Interviewer: What surface does this minibinder cover on its target, an Ig-like domain-containing protein from jawed vertebrates?

Designer: It pairs its first strand with the target's C-terminal strand and rests its sheet against a neighbouring, largely hydrophobic patch. All structures and outcomes here are computed, with nothing measured experimentally.

Interviewer: The target sequence is: MFLWVWVLQVCEGSNGSSFTLQPEDRVVVAGHPVTLSCAVAGYHGIVLWTKDGLGLGVEKQLPGFPRYSIVGDHAAGEYSLRIEKAELIDDAVYECQATHVALRSQPARLTVLSKSCILYMQL

The binder starts as: DSEERNQILLNMKDGQAVILNFTHEGEEIEIYAHRIGDNVVILLPNESQVTLSVEEFRRRLLAGDASPKYGLKQLLIRLYKKSQQ

Predicted starting complex, target first:
């Protein structure tokens, strides 16, 4: 009984793909770049990033989002989202999806800080 | 004045952010700190982030700049150096 359960669990985990990196909540100052991590071991399919549930596109270049790009070594399964010069409109919840293996990352909140609301403190 | 600075930092409200500036070994370093709830998120120049509880942030601030193990500035120096690796 116990040995049989262990064998079944190993076989169920042999579909070949899982996240090696998932996006995590991030804070960025407006005007600075930020990267949301996503990597899927052994995966060479399509990766879709969503912003507040809306798909950004599936290619390295995202035509509707000139400040956004998919970066990393795609042959190694890296599909991170890079946002250049963050703006307040980038403040959103993001997910990374490996569509061919039905994997969805945890959601990650990007918080964008306005420079005008930050106190300067000399230590 | 370090007492005035400390009072401002001790009383950071939820959602507030500060730039913590200091010089170490001739380099001027800027570290952002952002309070979210009961936590303070430290933003490092290489896009690394470290989260402290508000209690730990306050404890390290009150330990003073001369405390090599517990001081806030000394912690920030260690985090900055680690982020350069």
């Amino acid at each position: 009984m116990f040995l049989w359960v262990w064998v079944l669990q190993v076989c169920e985990g042999s579909n070949g793909s899982s996240f090696t990196l998932q996006p995590e909540d991030r804070v960025v100052v407006a005007g600075h770049p930020v990267t949301l991590s996503c990597a899927v071991a052994g995966y060479h399919g399509i990766v879709l990033w969503t912003k507040d549930g809306l798909g950004l596109g599936v290619e390295k270049q995202l035509p509707g989002f000139p400040r956004y790009s998919i970066v990393g070594d795609h042959a190694a399964g890296e599909y991170s989202l890079r946002i250049e010069k963050a703006e307040l409109i980038d403040d959103a919840v993001y997910e990374c999806q490996a569509t061919h293996v039905a994997l969805r990352s945890q959601p990650a909140r990007l918080t964008v800080l306005s420079k005008s609301c930050i106190l300067y403190m000399q230590l | 004045d370090s007492e005035e600075r400390n009072q401002i930092l001790l009383n950071m409200k939820d959602g507030q952010a500060v730039i913590l500036n200091f010089t170490h070994e001739g380099e001027e370093i800027e570290i952002y700190a952002h309070r979210i709830g009961d936590n303070v998120v430290i933003l490092l120049p290489n896009e690394s982030q470290v989260t402290l509880s508000v209690e730990e942030f306050r404890r390290r601030l009150l330990a003073g700049d001369a405390s090599p193990k517990y001081g806030l500035k000394q912690l920030l120096i260690r985090l900055y150096k680690k982020s350069q690796q």

Each trial is compared with the reference, the best design so far. What does the swap L20V do?

Designer: Binder L20, on the first strand, touches target L123. The variant is a poorer predicted binder, so leucine stays. No reliable pose emerges, but valine may be too short here.

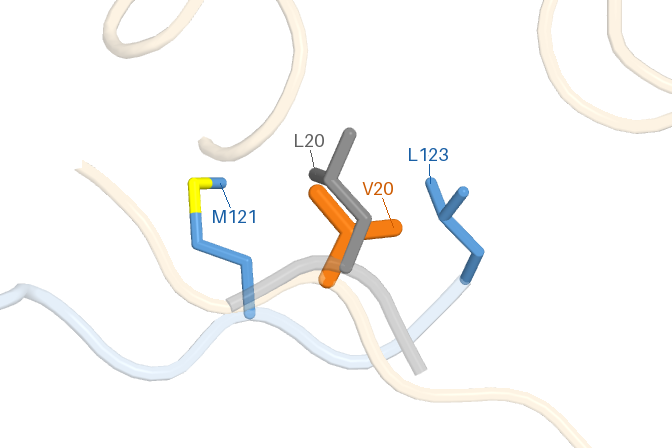
L20V near target M121 and L123, with the old side chain gray, the new one orange and target residues blue. These views use one predicted model apiece and draw its polar contacts as dashes; the text counts only contacts that most of the models share.

Interviewer: What about I19K, next door?

Designer: Binder I19 lies against target I118 and Y120, with backbone hydrogen bonds to L119 and M121. Lysine makes a far better predicted binder, which becomes the reference. It keeps those bonds and the Y120 contact but leaves I118. Perhaps this partly exposed position suits a long chain with a solvated tip; the contacts alone don't explain so large a gain.

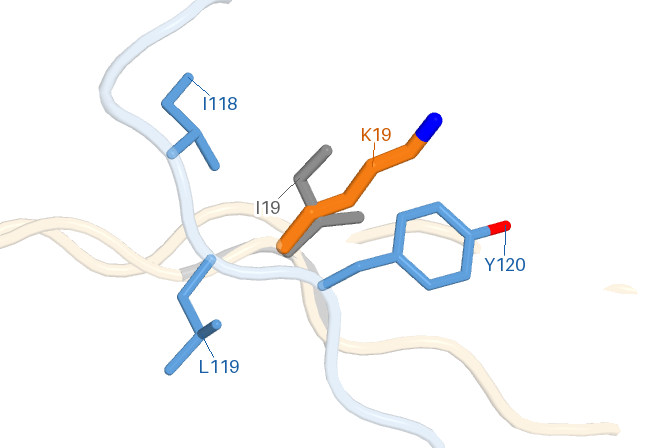
I19K beside target I118, L119 and Y120.

Interviewer: And L43R?

Designer: L43, on the binder's third strand, rests on target V27. The result is a far poorer predicted binder, with no dependable placement. Arginine probably brings charge into a hydrophobic contact.

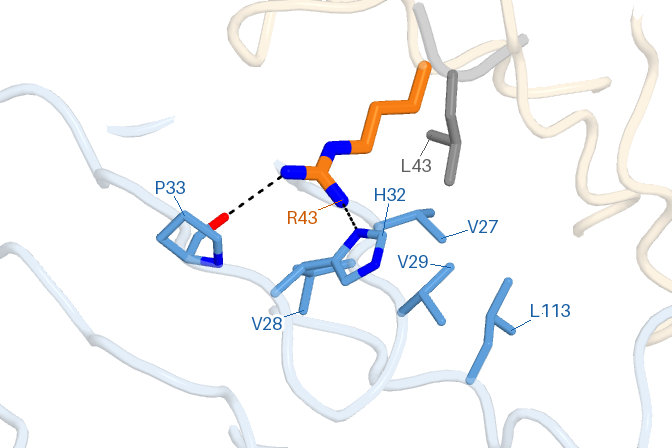
L43R with target residues including V27, V29 and L113.

Interviewer: How does L20K fare?

Designer: In the reference, binder L20 touches target M121 and L123. Lysine gives a far poorer predicted binder whose pose is uncertain. Those greasy partners likely offer nothing to offset burying a charge.

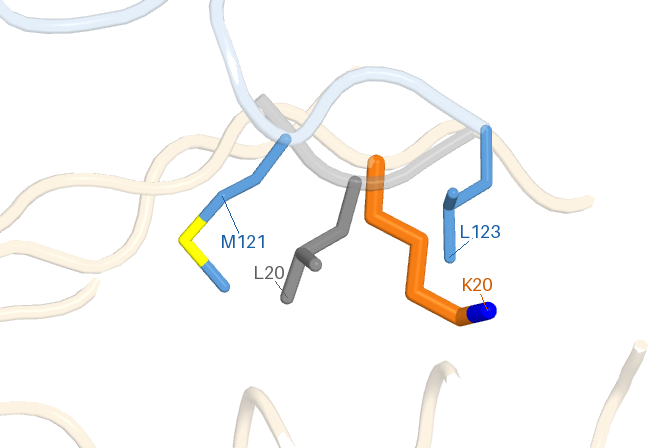
L20K near target M121 and L123.

Interviewer: What happens with K19R?

Designer: Binder K19 leans on target Y120 and pairs with the L119 and M121 backbone. Predicted binding is about the same, so lysine stays. Arginine preserves those contacts, suggesting either long, basic side chain serves.

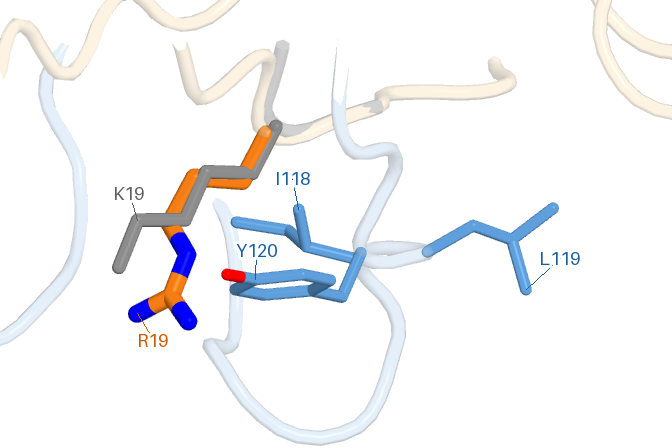
K19R beside target I118, L119 and Y120.

Interviewer: And L20V, now with K19 present?

Designer: It replaces the leucine touching target M121 and L123. This is a far poorer predicted binder, again without a trustworthy pose. Valine generally suits strands, so lost reach seems the likelier cause.

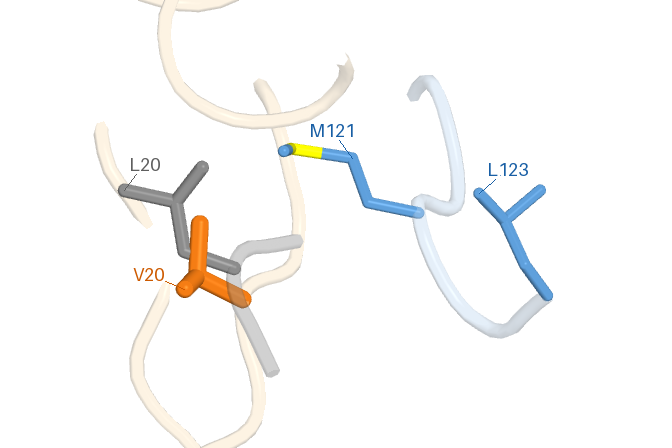
L20V alongside target M121 and L123.

Interviewer: What does A17P do?

Designer: A17, on the binder's first strand, shares a backbone hydrogen bond with target L119. Proline yields a far poorer predicted binder that cannot be placed with confidence. Its ring restricts the backbone and removes the amide hydrogen, plausibly disrupting strand pairing.

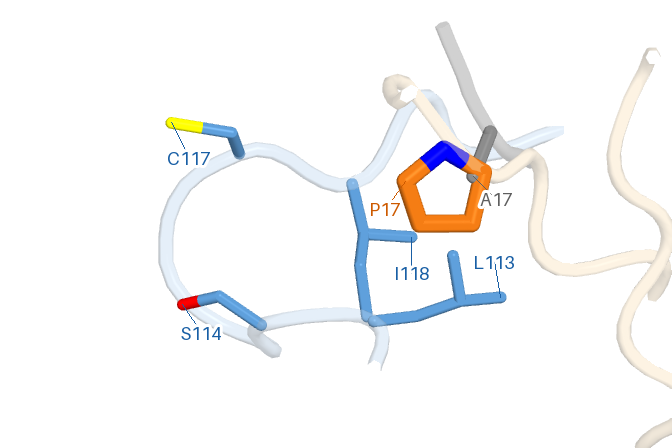
A17P near target L113, S114, C117 and I118.

Interviewer: How about R5N+L20M+I36L?

Designer: R5, on the binder's first helix, and L20 both touch target M121 and L123, while second-strand I36 grazes target V27. Together the swaps make a poorer predicted binder. N5 keeps M121, loses L123 and hydrogen-bonds to the backbone of target Q122. M20 keeps both partners, and L36 has no lasting contact. Flexible methionine may fit less snugly, but no single swap can be blamed.

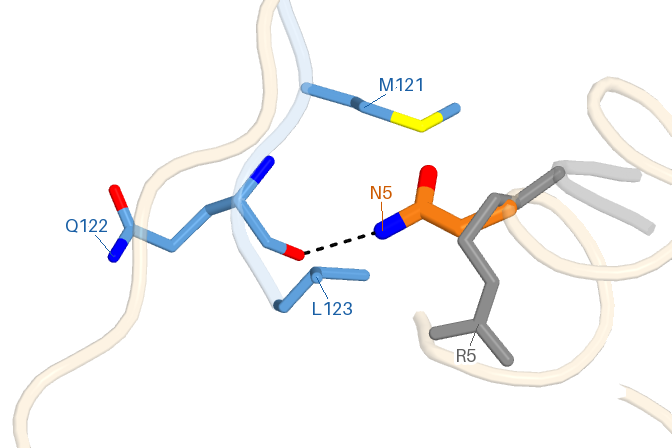
R5N beside target M121, Q122 and L123.

Interviewer: What comes of N21V?

Designer: Binder N21 touches target Y120, and its backbone bonds to M121, Q122 and L123. The variant is a better predicted binder and becomes the reference. Valine retains all that and adds packing against Q122. Its preference for strands may also steady the pairing.

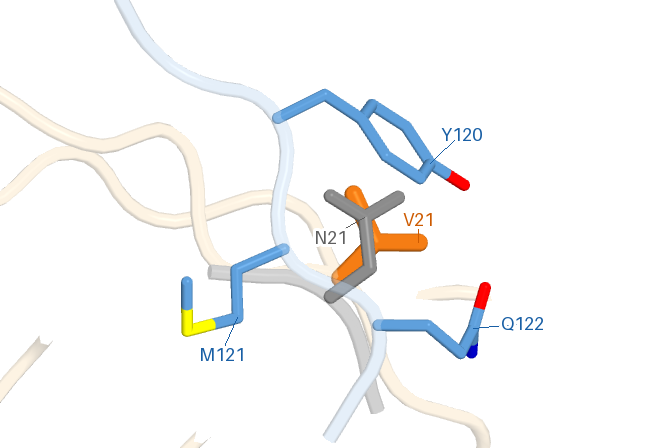
N21V beside target Y120, M121 and Q122.

Interviewer: And L62E?

Designer: L62, on the binder's second helix, has no persistent contact with the target. Predicted binding is essentially unchanged, and the reference stands. Glutamate makes no stable contact either, which probably explains the indifference.

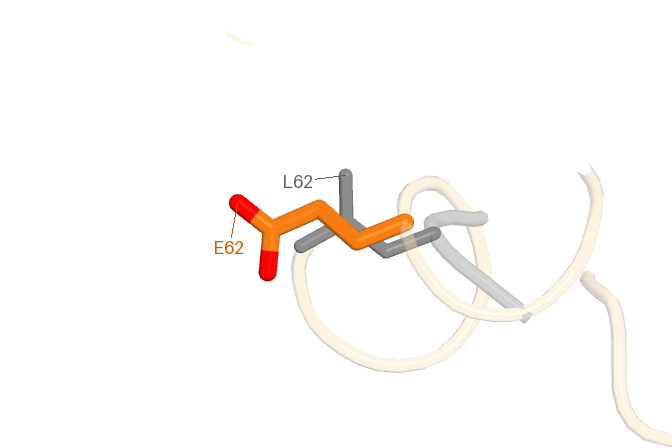
L62E, with no target residue close enough to draw.

Interviewer: What about R5N+V21L+H34V?

Designer: Binder R5 touches target M121 and L123, V21 touches target Y120 and Q122, and second-strand H34 meets target V27 and L113. This is a comparable predicted binder and isn't kept. Binder L21 and V34 retain their partners, while N5 trades L123 for a hydrogen bond to the Q122 backbone. These positions look tolerant, though opposing effects could cancel.

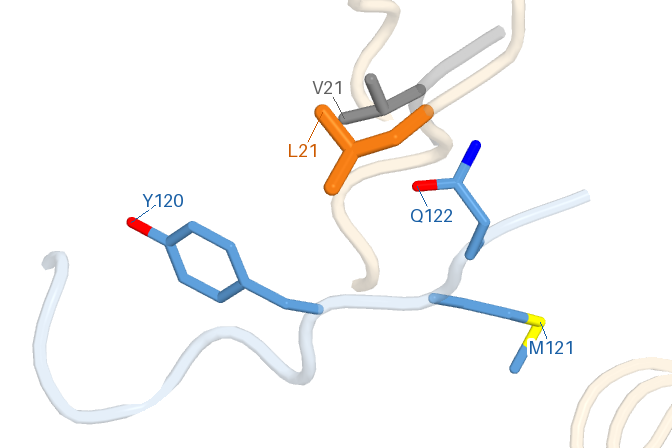
V21L beside target Y120, M121 and Q122.

Interviewer: How does K82E turn out?

Designer: K82, on the binder's third helix, doesn't regularly engage the target. The variant is neither a better nor a poorer predicted binder, so lysine stays. Glutamate is similarly unengaged, so the target probably feels little of the charge reversal.

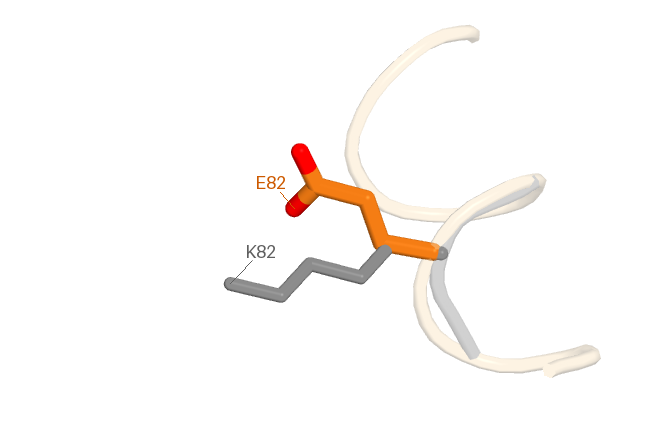
K82E, with no target residue within drawing distance.

Interviewer: And A17M?

Designer: Binder A17 contributes its backbone bond to target L119. With methionine, the design is a far poorer predicted binder and lacks a convincing pose. Methionine can still form backbone bonds, so crowding is a plausible cause, and it could apply to proline too.

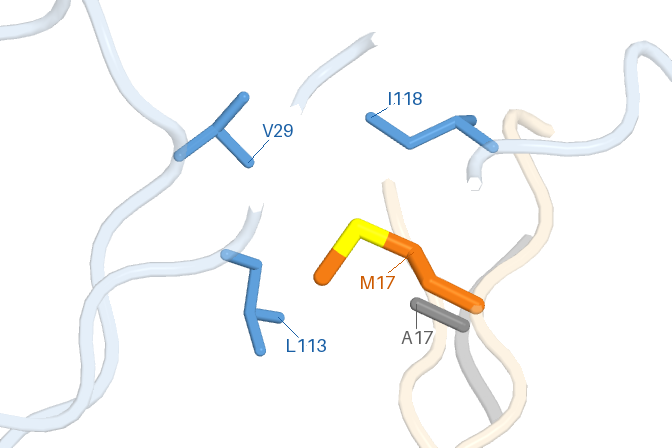
A17M near target V29, L113 and I118.

Interviewer: What does H34F change?

Designer: Binder H34 sits against target V27 and L113. Predicted binding stays roughly level, and histidine remains. Phenylalanine keeps both partners and reaches target T111, while binder Y32 loses touch with target H32. This patch seems to accept several shapes without rewarding extra bulk.

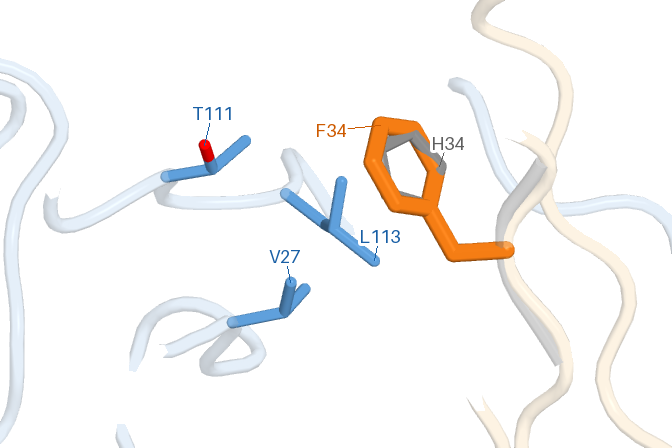
H34F beside target V27, T111 and L113.

Interviewer: What about L9M+V18L+K19Y?

Designer: L9, on the binder's first helix, touches target M121, V18 touches target L119, and K19 lies on target Y120. The combination is a poorer predicted binder. Those contacts persist, with M9 adding target L123 and L18 adding M121, though binder V21 loses its packing on target Q122. Removing the charge at position 19 might matter, but this trial doesn't isolate it.

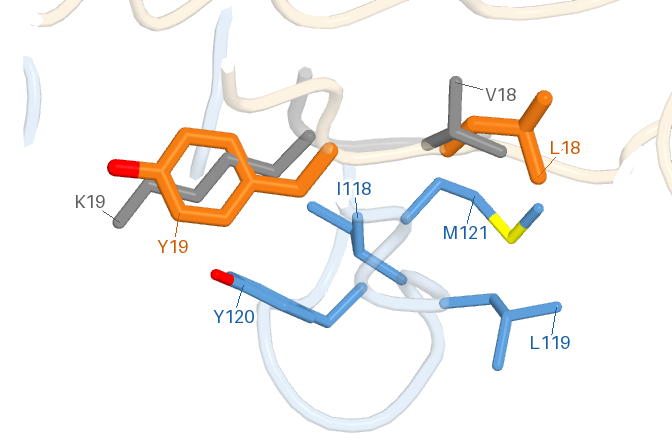
K19Y and V18L with target I118, L119, Y120 and M121.

Interviewer: And V21N+H34Y+K82R?

Designer: Binder V21 contacts target Y120 and Q122, H34 contacts target V27 and L113, and K82 has no regular partner. It is about as good a predicted binder as the reference, which stays. N21 keeps the backbone bonds but loses the packing, Y34 adds target T111, and binder R82 remains unengaged. Since valine outdoes asparagine as a lone swap, the other changes may compensate here.

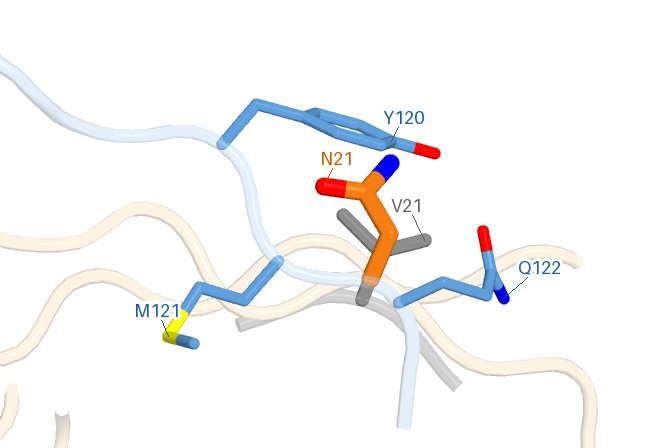
V21N beside target Y120, M121 and Q122.

Interviewer: How does R5E+F57Y+L62E fare?

Designer: Binder R5 touches target M121 and L123, while second-helix F57 and L62 have no sustained target contact. This gives a better predicted binder and the new reference. E5 keeps only L123, and Y57 and E62 stay off the interface. Some packing disappears elsewhere, including binder L9 against target M121, so contacts don't explain the gain. Altered charge or helix stability might. L62E alone makes little difference, but credit within the combination remains unassigned.

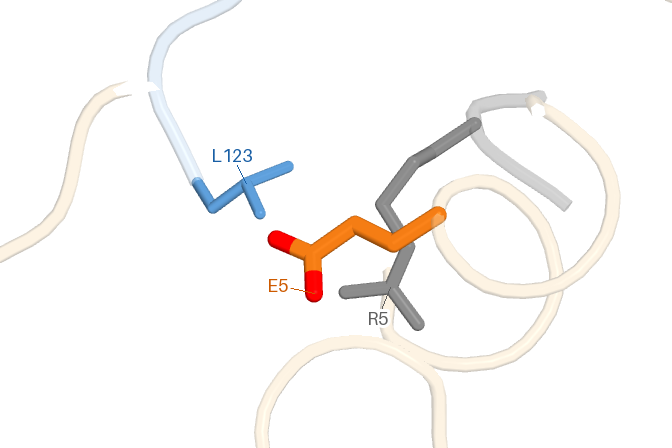
R5E near target L123, with the old binder laid onto the new pose.

Interviewer: Which design is best overall?

Designer: That one, carrying R5E+I19K+N21V+F57Y+L62E. It is a far better predicted binder than the start, with a confidently modelled interface.

Its sequence is: DSEEENQILLNMKDGQAVKLVFTHEGEEIEIYAHRIGDNVVILLPNESQVTLSVEEYRRRLEAGDASPKYGLKQLLIRLYKKSQQ

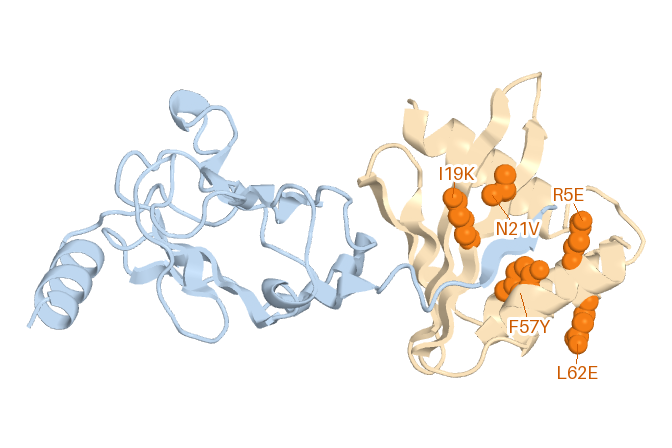
The final complex, with the target pale blue, the binder pale orange and side chains that differ from the start as orange spheres.

Interviewer: So what does this target want from a binder?

Designer: The predictions favor a strand whose positions 17, 19 and 21 pair with the backbone of target L119, M121 and L123. Along it, they favor small alanine at 17, lysine or arginine at 19 beside target Y120, and leucine at 20 against target M121 and L123. Valine suits 21, where leucine also appears acceptable in combination.

Across the binder's sheet, they favor keeping L43 on target V27, while position 34 accepts histidine or phenylalanine, and perhaps valine or tyrosine. The model also has binder Y32 on target V29 and I118, binder E47 in a salt bridge with target R82, and binder Q49 hydrogen-bonded to target R26, although no trial tests these.

The predictions disfavor proline or methionine at 17, a shorter or charged side chain at 20, and arginine at 43. Extra contacts alone do not reliably make a better predicted binder.